# Nanobody edits against a DUF2288 domain-containing protein

The target is a DUF2288 domain-containing protein from Myxococcota.

Target sequence: MRETLLASMGPIEFSDIRAHLARGAVILVDPSLDLLEVGEAVARDDKARVGTWIEKGLIGKPTLEQIEAWSKIEGPAWTSLVVQPFVLIREGVTSNEPS

Starting nanobody (numbered sequentially, like the target): DVQLVESGGGLVQAGGSLRLSCAASGFTLSDYNMYWGRQAPGKGREWVSGIWQILDHLAYASSVKGRFTISRDNAKNTLYLQMNNLKPEDTALYYCVKSPGGSIIAPEDIVKFGYWGQGTQVTVSS

Predicted starting complex, target first:
Amino acid sequence: MRETLLASMGPIEFSDIRAHLARGAVILVDPSLDLLEVGEAVARDDKARVGTWIEKGLIGKPTLEQIEAWSKIEGPAWTSLVVQPFVLIREGVTSNEPS
Amino acid sequence: DVQLVESGGGLVQAGGSLRLSCAASGFTLSDYNMYWGRQAPGKGREWVSGIWQILDHLAYASSVKGRFTISRDNAKNTLYLQMNNLKPEDTALYYCVKSPGGSIIAPEDIVKFGYWGQGTQVTVSS
Repeated sequence: MRETLLASMGPIEFSDIRAHLARGAVILVDPSLDLLEVGEAVARDDKARVGTWIEKGLIGKPTLEQIEAWSKIEGPAWTSLVVQPFVLIREGVTSNEPS
Repeated sequence: DVQLVESGGGLVQAGGSLRLSCAASGFTLSDYNMYWGRQAPGKGREWVSGIWQILDHLAYASSVKGRFTISRDNAKNTLYLQMNNLKPEDTALYYCVKSPGGSIIAPEDIVKFGYWGQGTQVTVSS
């Protein structure tokens, strides 16, 4: 499972995110979280961990203000991870540096 | 204009059931985290249940878990609260609550910052 999720991980540009937004599939993940760890928890239906993140506002649906701001950015400025039927999105391309 | 109109309250004996409805207008219900809150006589407002935009996530206050069920019907733009095995301590004015637009806020902050409807009275007699 982890290897399959990791293989889906990569940069994404707004035009592709927009398609996923249209079908309601986007989960926005706060930069403080490990995208793969979140993806594994979602895939395992780990309701306790996922629920904690949702209730703290660390994962959720992007706001209209965020989507508008994203629409003005060209190129692959986000990282995606596929956990069907969802696409997890984190701002920033896969980073090798801590903030 | 944002409006939340609660209905379905009433007088019921302990052990009974009620189903509350919240008709939302002025916004699309599924675009927001939505909640039920309540205010018992002489007490402050408290969060009862929430339904989040993502992952079909639902949560309940410990005092109602196992007895209450939150749901929504997006086609009707309506939020529901099914209340079973009601107790006298459930007596309160029950409110539908909309999260603020464009924000991700913990449930406890919704008591302070959420948009609350007019409420529907639920009275549970012993």

Every structure and outcome here is a computed prediction, with nothing measured in an assay.

## Step 1: I54F

I54F is predicted to make a worse binder than the reference, which for now is the starting design. The binder's Ile54, in CDR2, packs against target Ile54, Ile59, Gly60 and Lys61. With phenylalanine, the model finds no reliable pose, suggesting that the ring fits this surface poorly.

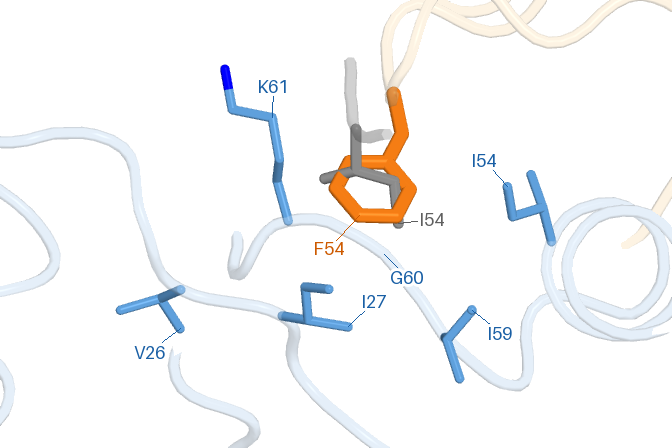
I54F beside target Ile54, Ile59, Gly60 and Lys61, with the old side chain gray, the new one orange and target residues blue. Throughout, dashed lines are the polar contacts of just the one model drawn; the text counts only contacts that most of the models share.

## Step 2: A59L + I104F

After A59L + I104F, the nanobody is predicted to bind more loosely. Its Ala59 (CDR2) only grazes target Glu55, and its Ile104 (CDR3) grazes target Gly57. Both side chains grow and the pose becomes uncertain, so either could be responsible.

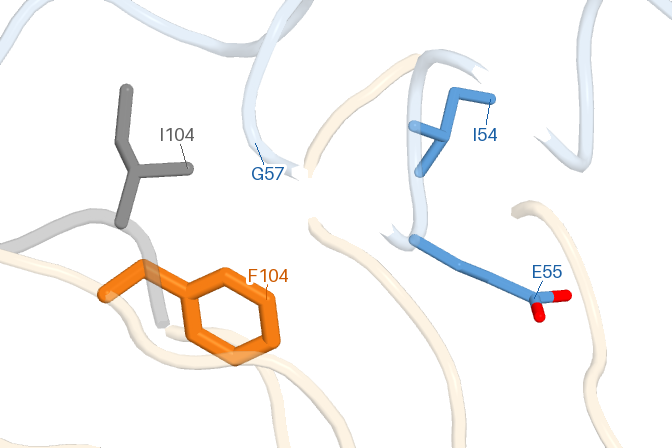
I104F overlaid on the reference pose, near target Ile54, Glu55 and Gly57.

## Step 3: D31N + I104F

D31N + I104F leaves predicted affinity about the same. In CDR1, Asn31 gives up Asp31's faint contact with target Lys61, while Phe104 settles against target Gly57. The ring can evidently be accommodated, which points to A59L in step 2 without proving it.

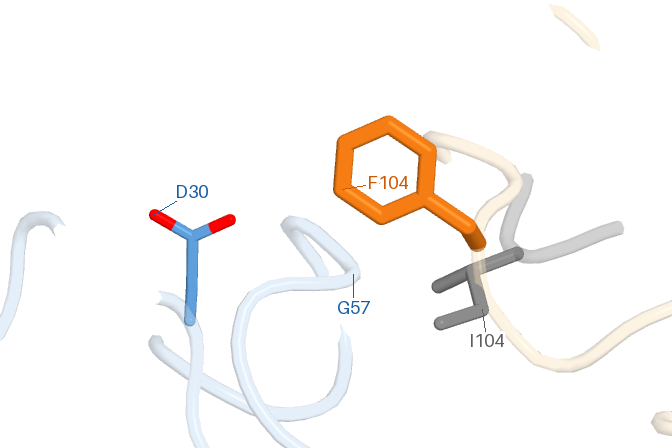
I104F with target Asp30 and Gly57.

## Step 4: I54D

The I54D variant comes out far behind the reference in predicted affinity. Isoleucine's packing against target Ile54, Ile59, Gly60 and Lys61 gives way to no dependable pose. Burying a carboxylate against this largely nonpolar patch is probably costly, even with a lysine nearby.

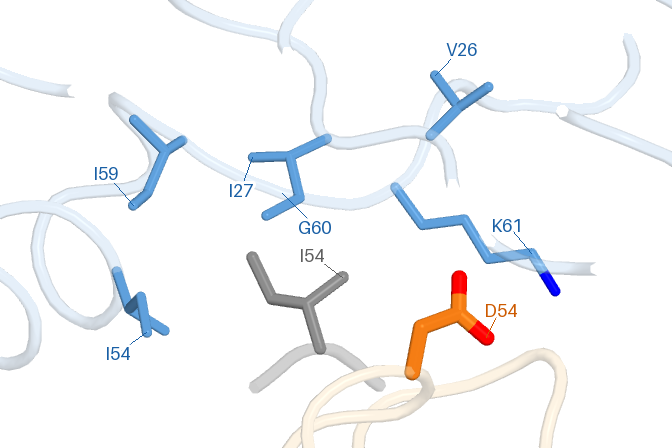
I54D overlaid on the reference pose, among target Ile27, Ile54, Ile59 and Lys61.

## Step 5: W52D + I104Y

W52D + I104Y is expected to give a much worse binder. Trp52 in CDR2 lies against target Ile54 and Glu55, while Ile104 only brushes target Gly57. The variant cannot be placed reliably. Trading a broad ring for an acid beside a glutamate is the likelier cause, though neither edit is isolated.

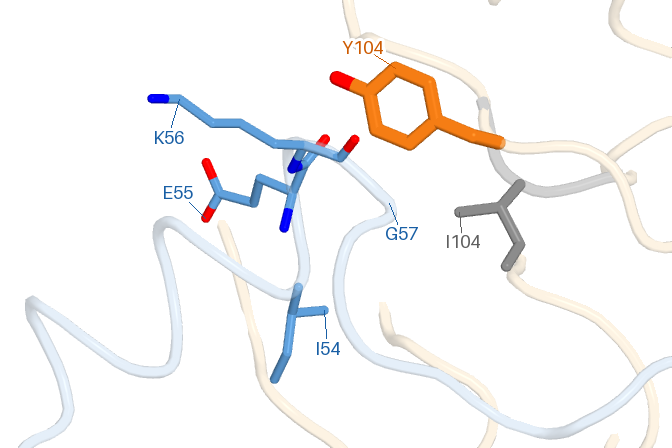
I104Y overlaid on the reference pose, near target Glu55, Lys56 and Gly57.

## Step 6: Q53W + L55V

With Q53W + L55V, modelled binding is much looser. In CDR2, Gln53 rests on target Lys61, and Leu55 reaches a hydrophobic patch of target Ile27, Val42, Ile54 and Phe86. No convincing pose remains. Tryptophan may crowd the lysine, valine may fall short of the patch, or both.

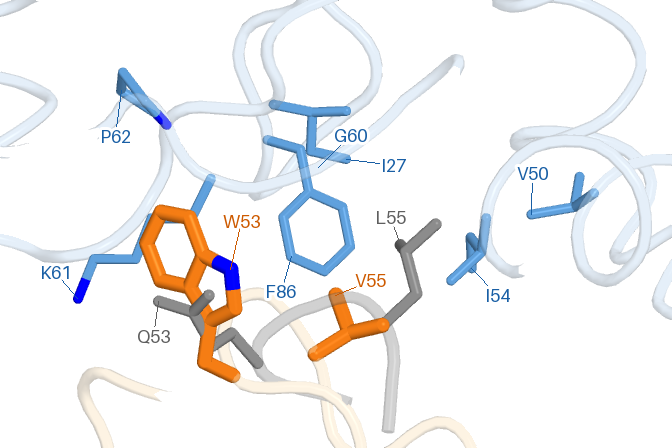
Q53W + L55V overlaid on the reference pose, with target Ile27, Ile54, Lys61 and Phe86.

## Step 7: I54L + I104R

I54L + I104R increases predicted affinity and becomes the reference. The pose shifts: Leu54 keeps target Ile54, Ile59 and Gly60, leaves Lys61 and takes over Ile27 from the binder's Leu55. Arg104 packs against target Gly57 and hydrogen bonds to its backbone. Leucine's different branching and arginine's reach could each contribute.

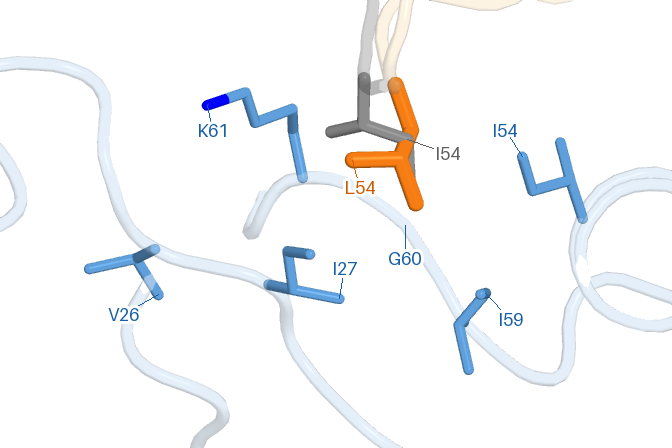
I54L among target Ile27, Ile54, Ile59, Gly60 and Lys61.

## Step 8: Q53E + A59H

Predicted affinity for Q53E + A59H falls far below the reference. Gln53 sits against target Lys61, and Ala59 now packs against target Glu55. Glutamate might seem a natural partner for the lysine, but the pose becomes unreliable. Histidine may be too large at 59, although the two effects cannot be separated.

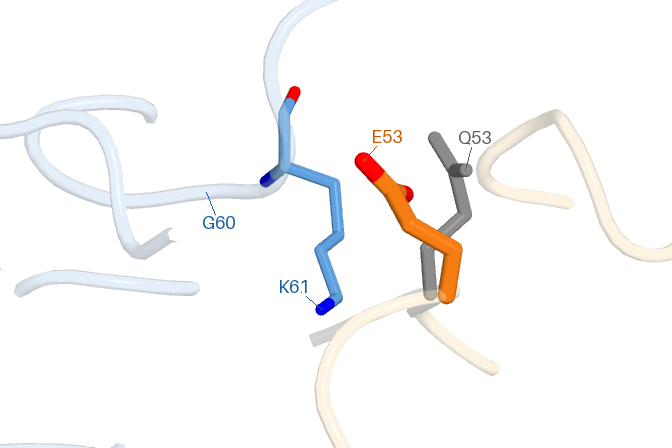
Q53E overlaid on the reference pose, beside target Gly60 and Lys61.

## Step 9: D31W

D31W is predicted to make a much worse binder. Asp31 makes only glancing contact with target Leu64, and tryptophan yields no trustworthy pose. So light a contact does not explain the loss, though there may be little room for a large ring.

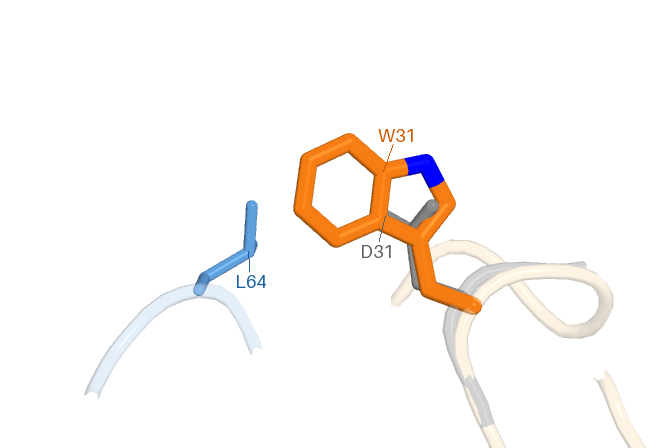
D31W overlaid on the reference pose, near target Leu64.

## Step 10: D31W + L55I

After D31W + L55I, the nanobody is expected to bind far more loosely. In the reference, Asp31 skims target Leu64 and Leu55 packs against target Phe86, but the variant has no settled pose. D31W alone already does this, so the step says little about isoleucine at 55.

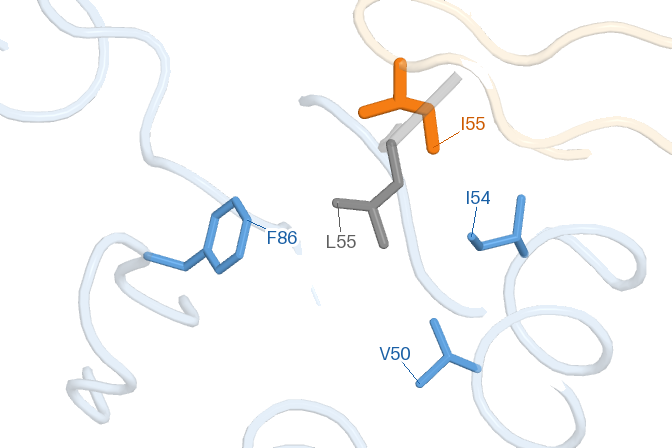
L55I overlaid on the reference pose, with target Val50, Ile54 and Phe86.

## Step 11: A59V + G102P

A59V + G102P sharply decreases predicted affinity. Ala59 lies against target Glu55, and Gly102 in CDR3 brushes target Thr63 and Glu65. The model cannot place the variant with confidence. Valine adds bulk and proline restricts a flexible backbone, and either might disturb the fit.

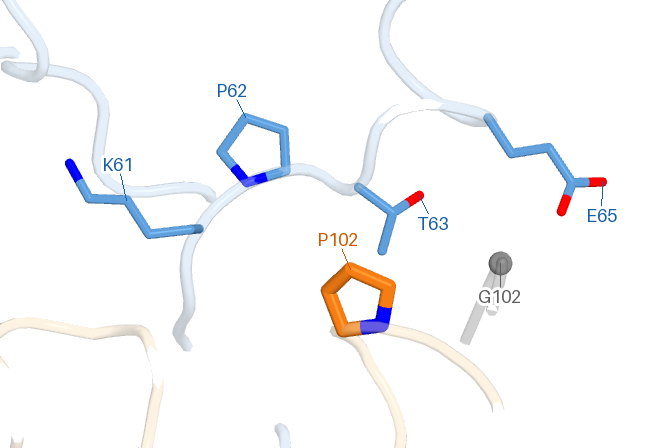
G102P overlaid on the reference pose, near target Lys61, Thr63 and Glu65.

## Step 12: W52G

The W52G variant trails the reference by a wide margin in predicted affinity. Trp52 packs against target Ile54 and Glu55 and hydrogen bonds to that isoleucine's backbone. Glycine removes the whole side chain and leaves no reliable pose, suggesting that the indole anchors the binder on this helix.

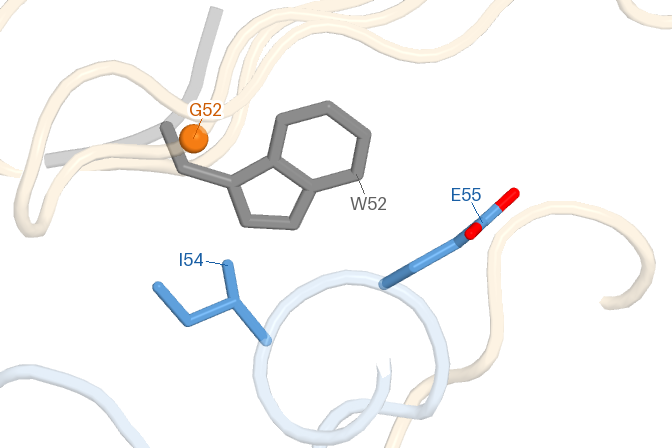
W52G beside target Ile54 and Glu55.

## Step 13: P107V

P107V is predicted to make a better binder and is carried forward. Pro107 in CDR3 packs against target Glu55. Valine keeps that contact and adds a hydrogen bond between the two backbones. Unlike proline, it has an amide hydrogen to donate, which plausibly explains the gain.

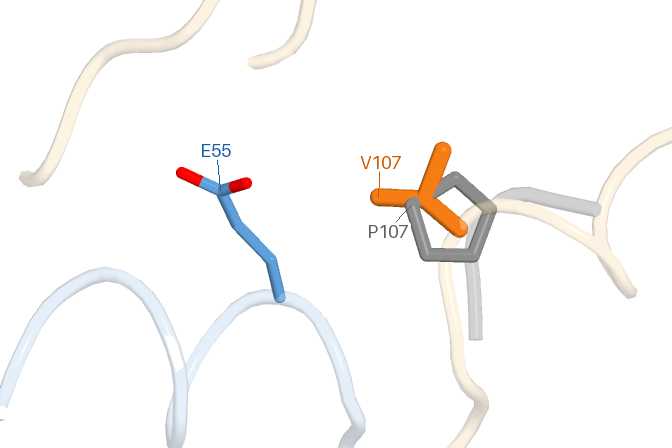
P107V beside target Glu55.

## Step 14: H57K

After H57K, computed binding is much weaker. His57 in CDR2 lies against target Gly51, Ile54 and Glu55 and hydrogen bonds to the glutamate. Lysine offers a complementary charge but produces no dependable pose. The ring's shape and hydrogen-bond geometry seem to matter more than charge.

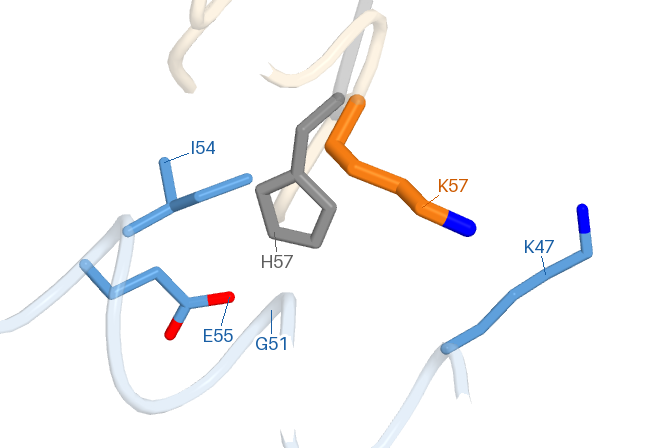
H57K overlaid on the reference pose, with target Gly51, Ile54 and Glu55.

## Step 15: G101L + A106E

G101L + A106E lowers predicted affinity. In CDR3, Leu101 packs against target Glu65, whereas glycine grazed target Thr63 and Leu64. Glu106 rests on target Lys56 as alanine did, with no salt bridge. The binder's Trp52 also regains a hydrogen bond to the backbone of target Ile54. These contacts do not account for the loss.

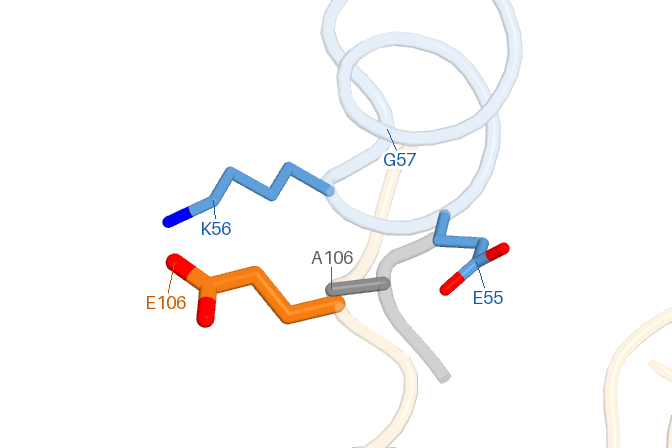
A106E near target Glu55, Lys56 and Gly57.

## Step 16: L54Y

The L54Y variant comes out far behind in predicted affinity. Leu54 contacts target Ile27, Ile54, Ile59 and Gly60. With tyrosine the pose shifts, and the ring reaches only Gly60 and Lys61, losing all three isoleucines. Together with step 1, this suggests a site suited to aliphatic side chains.

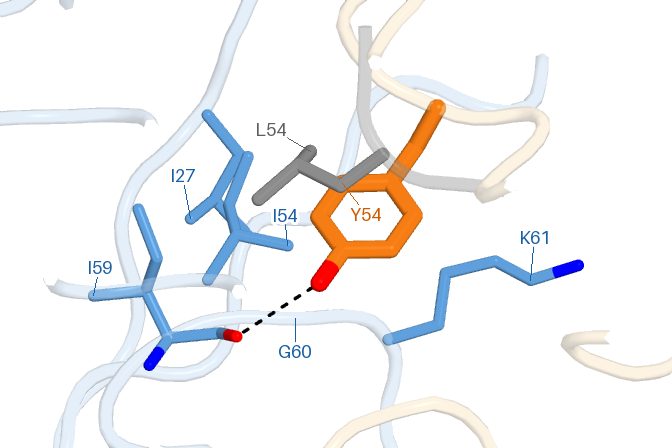
L54Y with target Ile27, Ile54, Ile59, Gly60 and Lys61.

## Step 17: L55F

L55F is expected to give a better binder and becomes the reference. Leu55 packs only against target Phe86, while phenylalanine also reaches target Ile27 and Val50. The larger ring appears to fill this hydrophobic patch more fully, just one position from a site that disfavors rings.

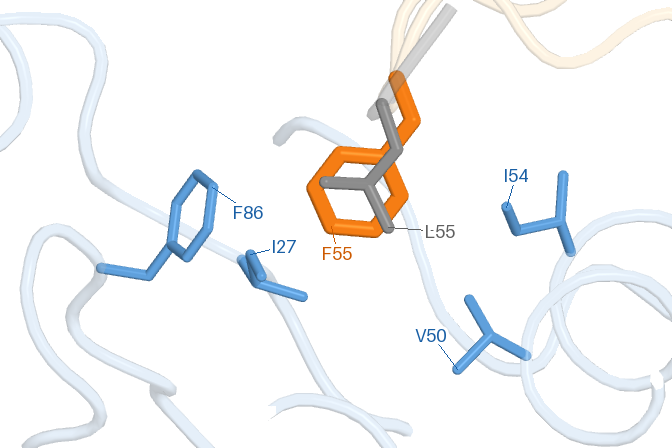
L55F among target Ile27, Val50, Ile54 and Phe86.

## Step 18: R104L + F113Y

After R104L + F113Y, the nanobody is predicted to bind more tightly, and both edits are kept. Leu104 retains arginine's packing against target Gly57, Ile59 and Gly60. It loses the Leu28 contact, the Asp30 salt bridge and the hydrogen bond to the Gly57 backbone. Neither residue at 113, in CDR3, steadily touches the target. The contacts do not explain the gain, and neither edit can be credited alone.

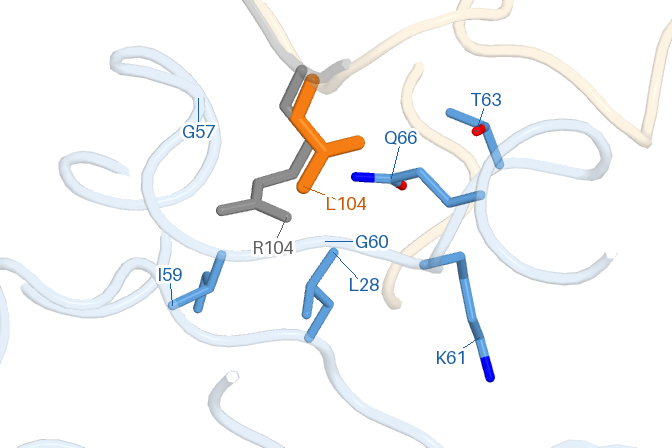
R104L with target Leu28, Gly57, Ile59 and Gly60.

## What the predictions favor

The best design carries I54L + L55F + I104L + P107V + F113Y. It has a confidently modelled interface and is predicted to bind far better than the start.

Final sequence: DVQLVESGGGLVQAGGSLRLSCAASGFTLSDYNMYWGRQAPGKGREWVSGIWQLFDHLAYASSVKGRFTISRDNAKNTLYLQMNNLKPEDTALYYCVKSPGGSLIAVEDIVKYGYWGQGTQVTVSS

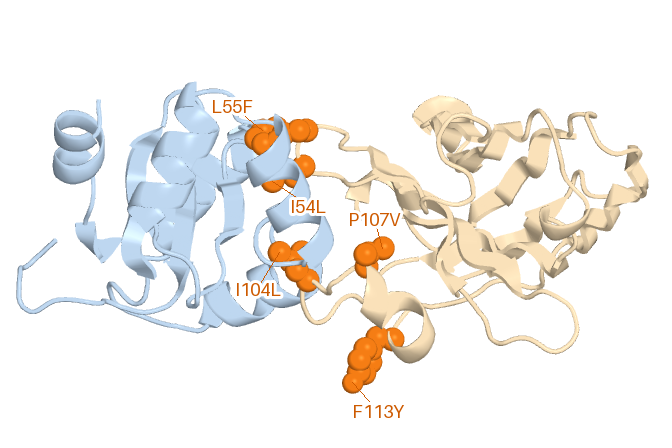
The final complex, with the target pale blue, the binder pale orange and side chains that differ from the start as orange spheres.

CDR2 carries most of the interface. The predictions favor Trp52 and His57 against target Ile54 and Glu55, with histidine hydrogen bonding to the glutamate. Binder position 54 suits a branched aliphatic side chain, here leucine, against target Ile27, Ile54 and Ile59. Position 55 suits phenylalanine against target Ile27, Val50 and Phe86.

In CDR3, the predictions favor valine at 107, whose backbone bonds to target Glu55. Position 104 is more tolerant, and leucine covers target Gly57, Ile59 and Gly60 without needing a salt bridge. Gly101 adds a backbone hydrogen bond to target Thr63.

The predictions disfavor aromatic or acidic residues at binder position 54, loss of the ring at 52, lysine at 57 and tryptophan at 31. Keeping Gln53, Ala59, Gly101, Gly102 and Ala106 also looks prudent, though their replacements were only tried alongside other edits.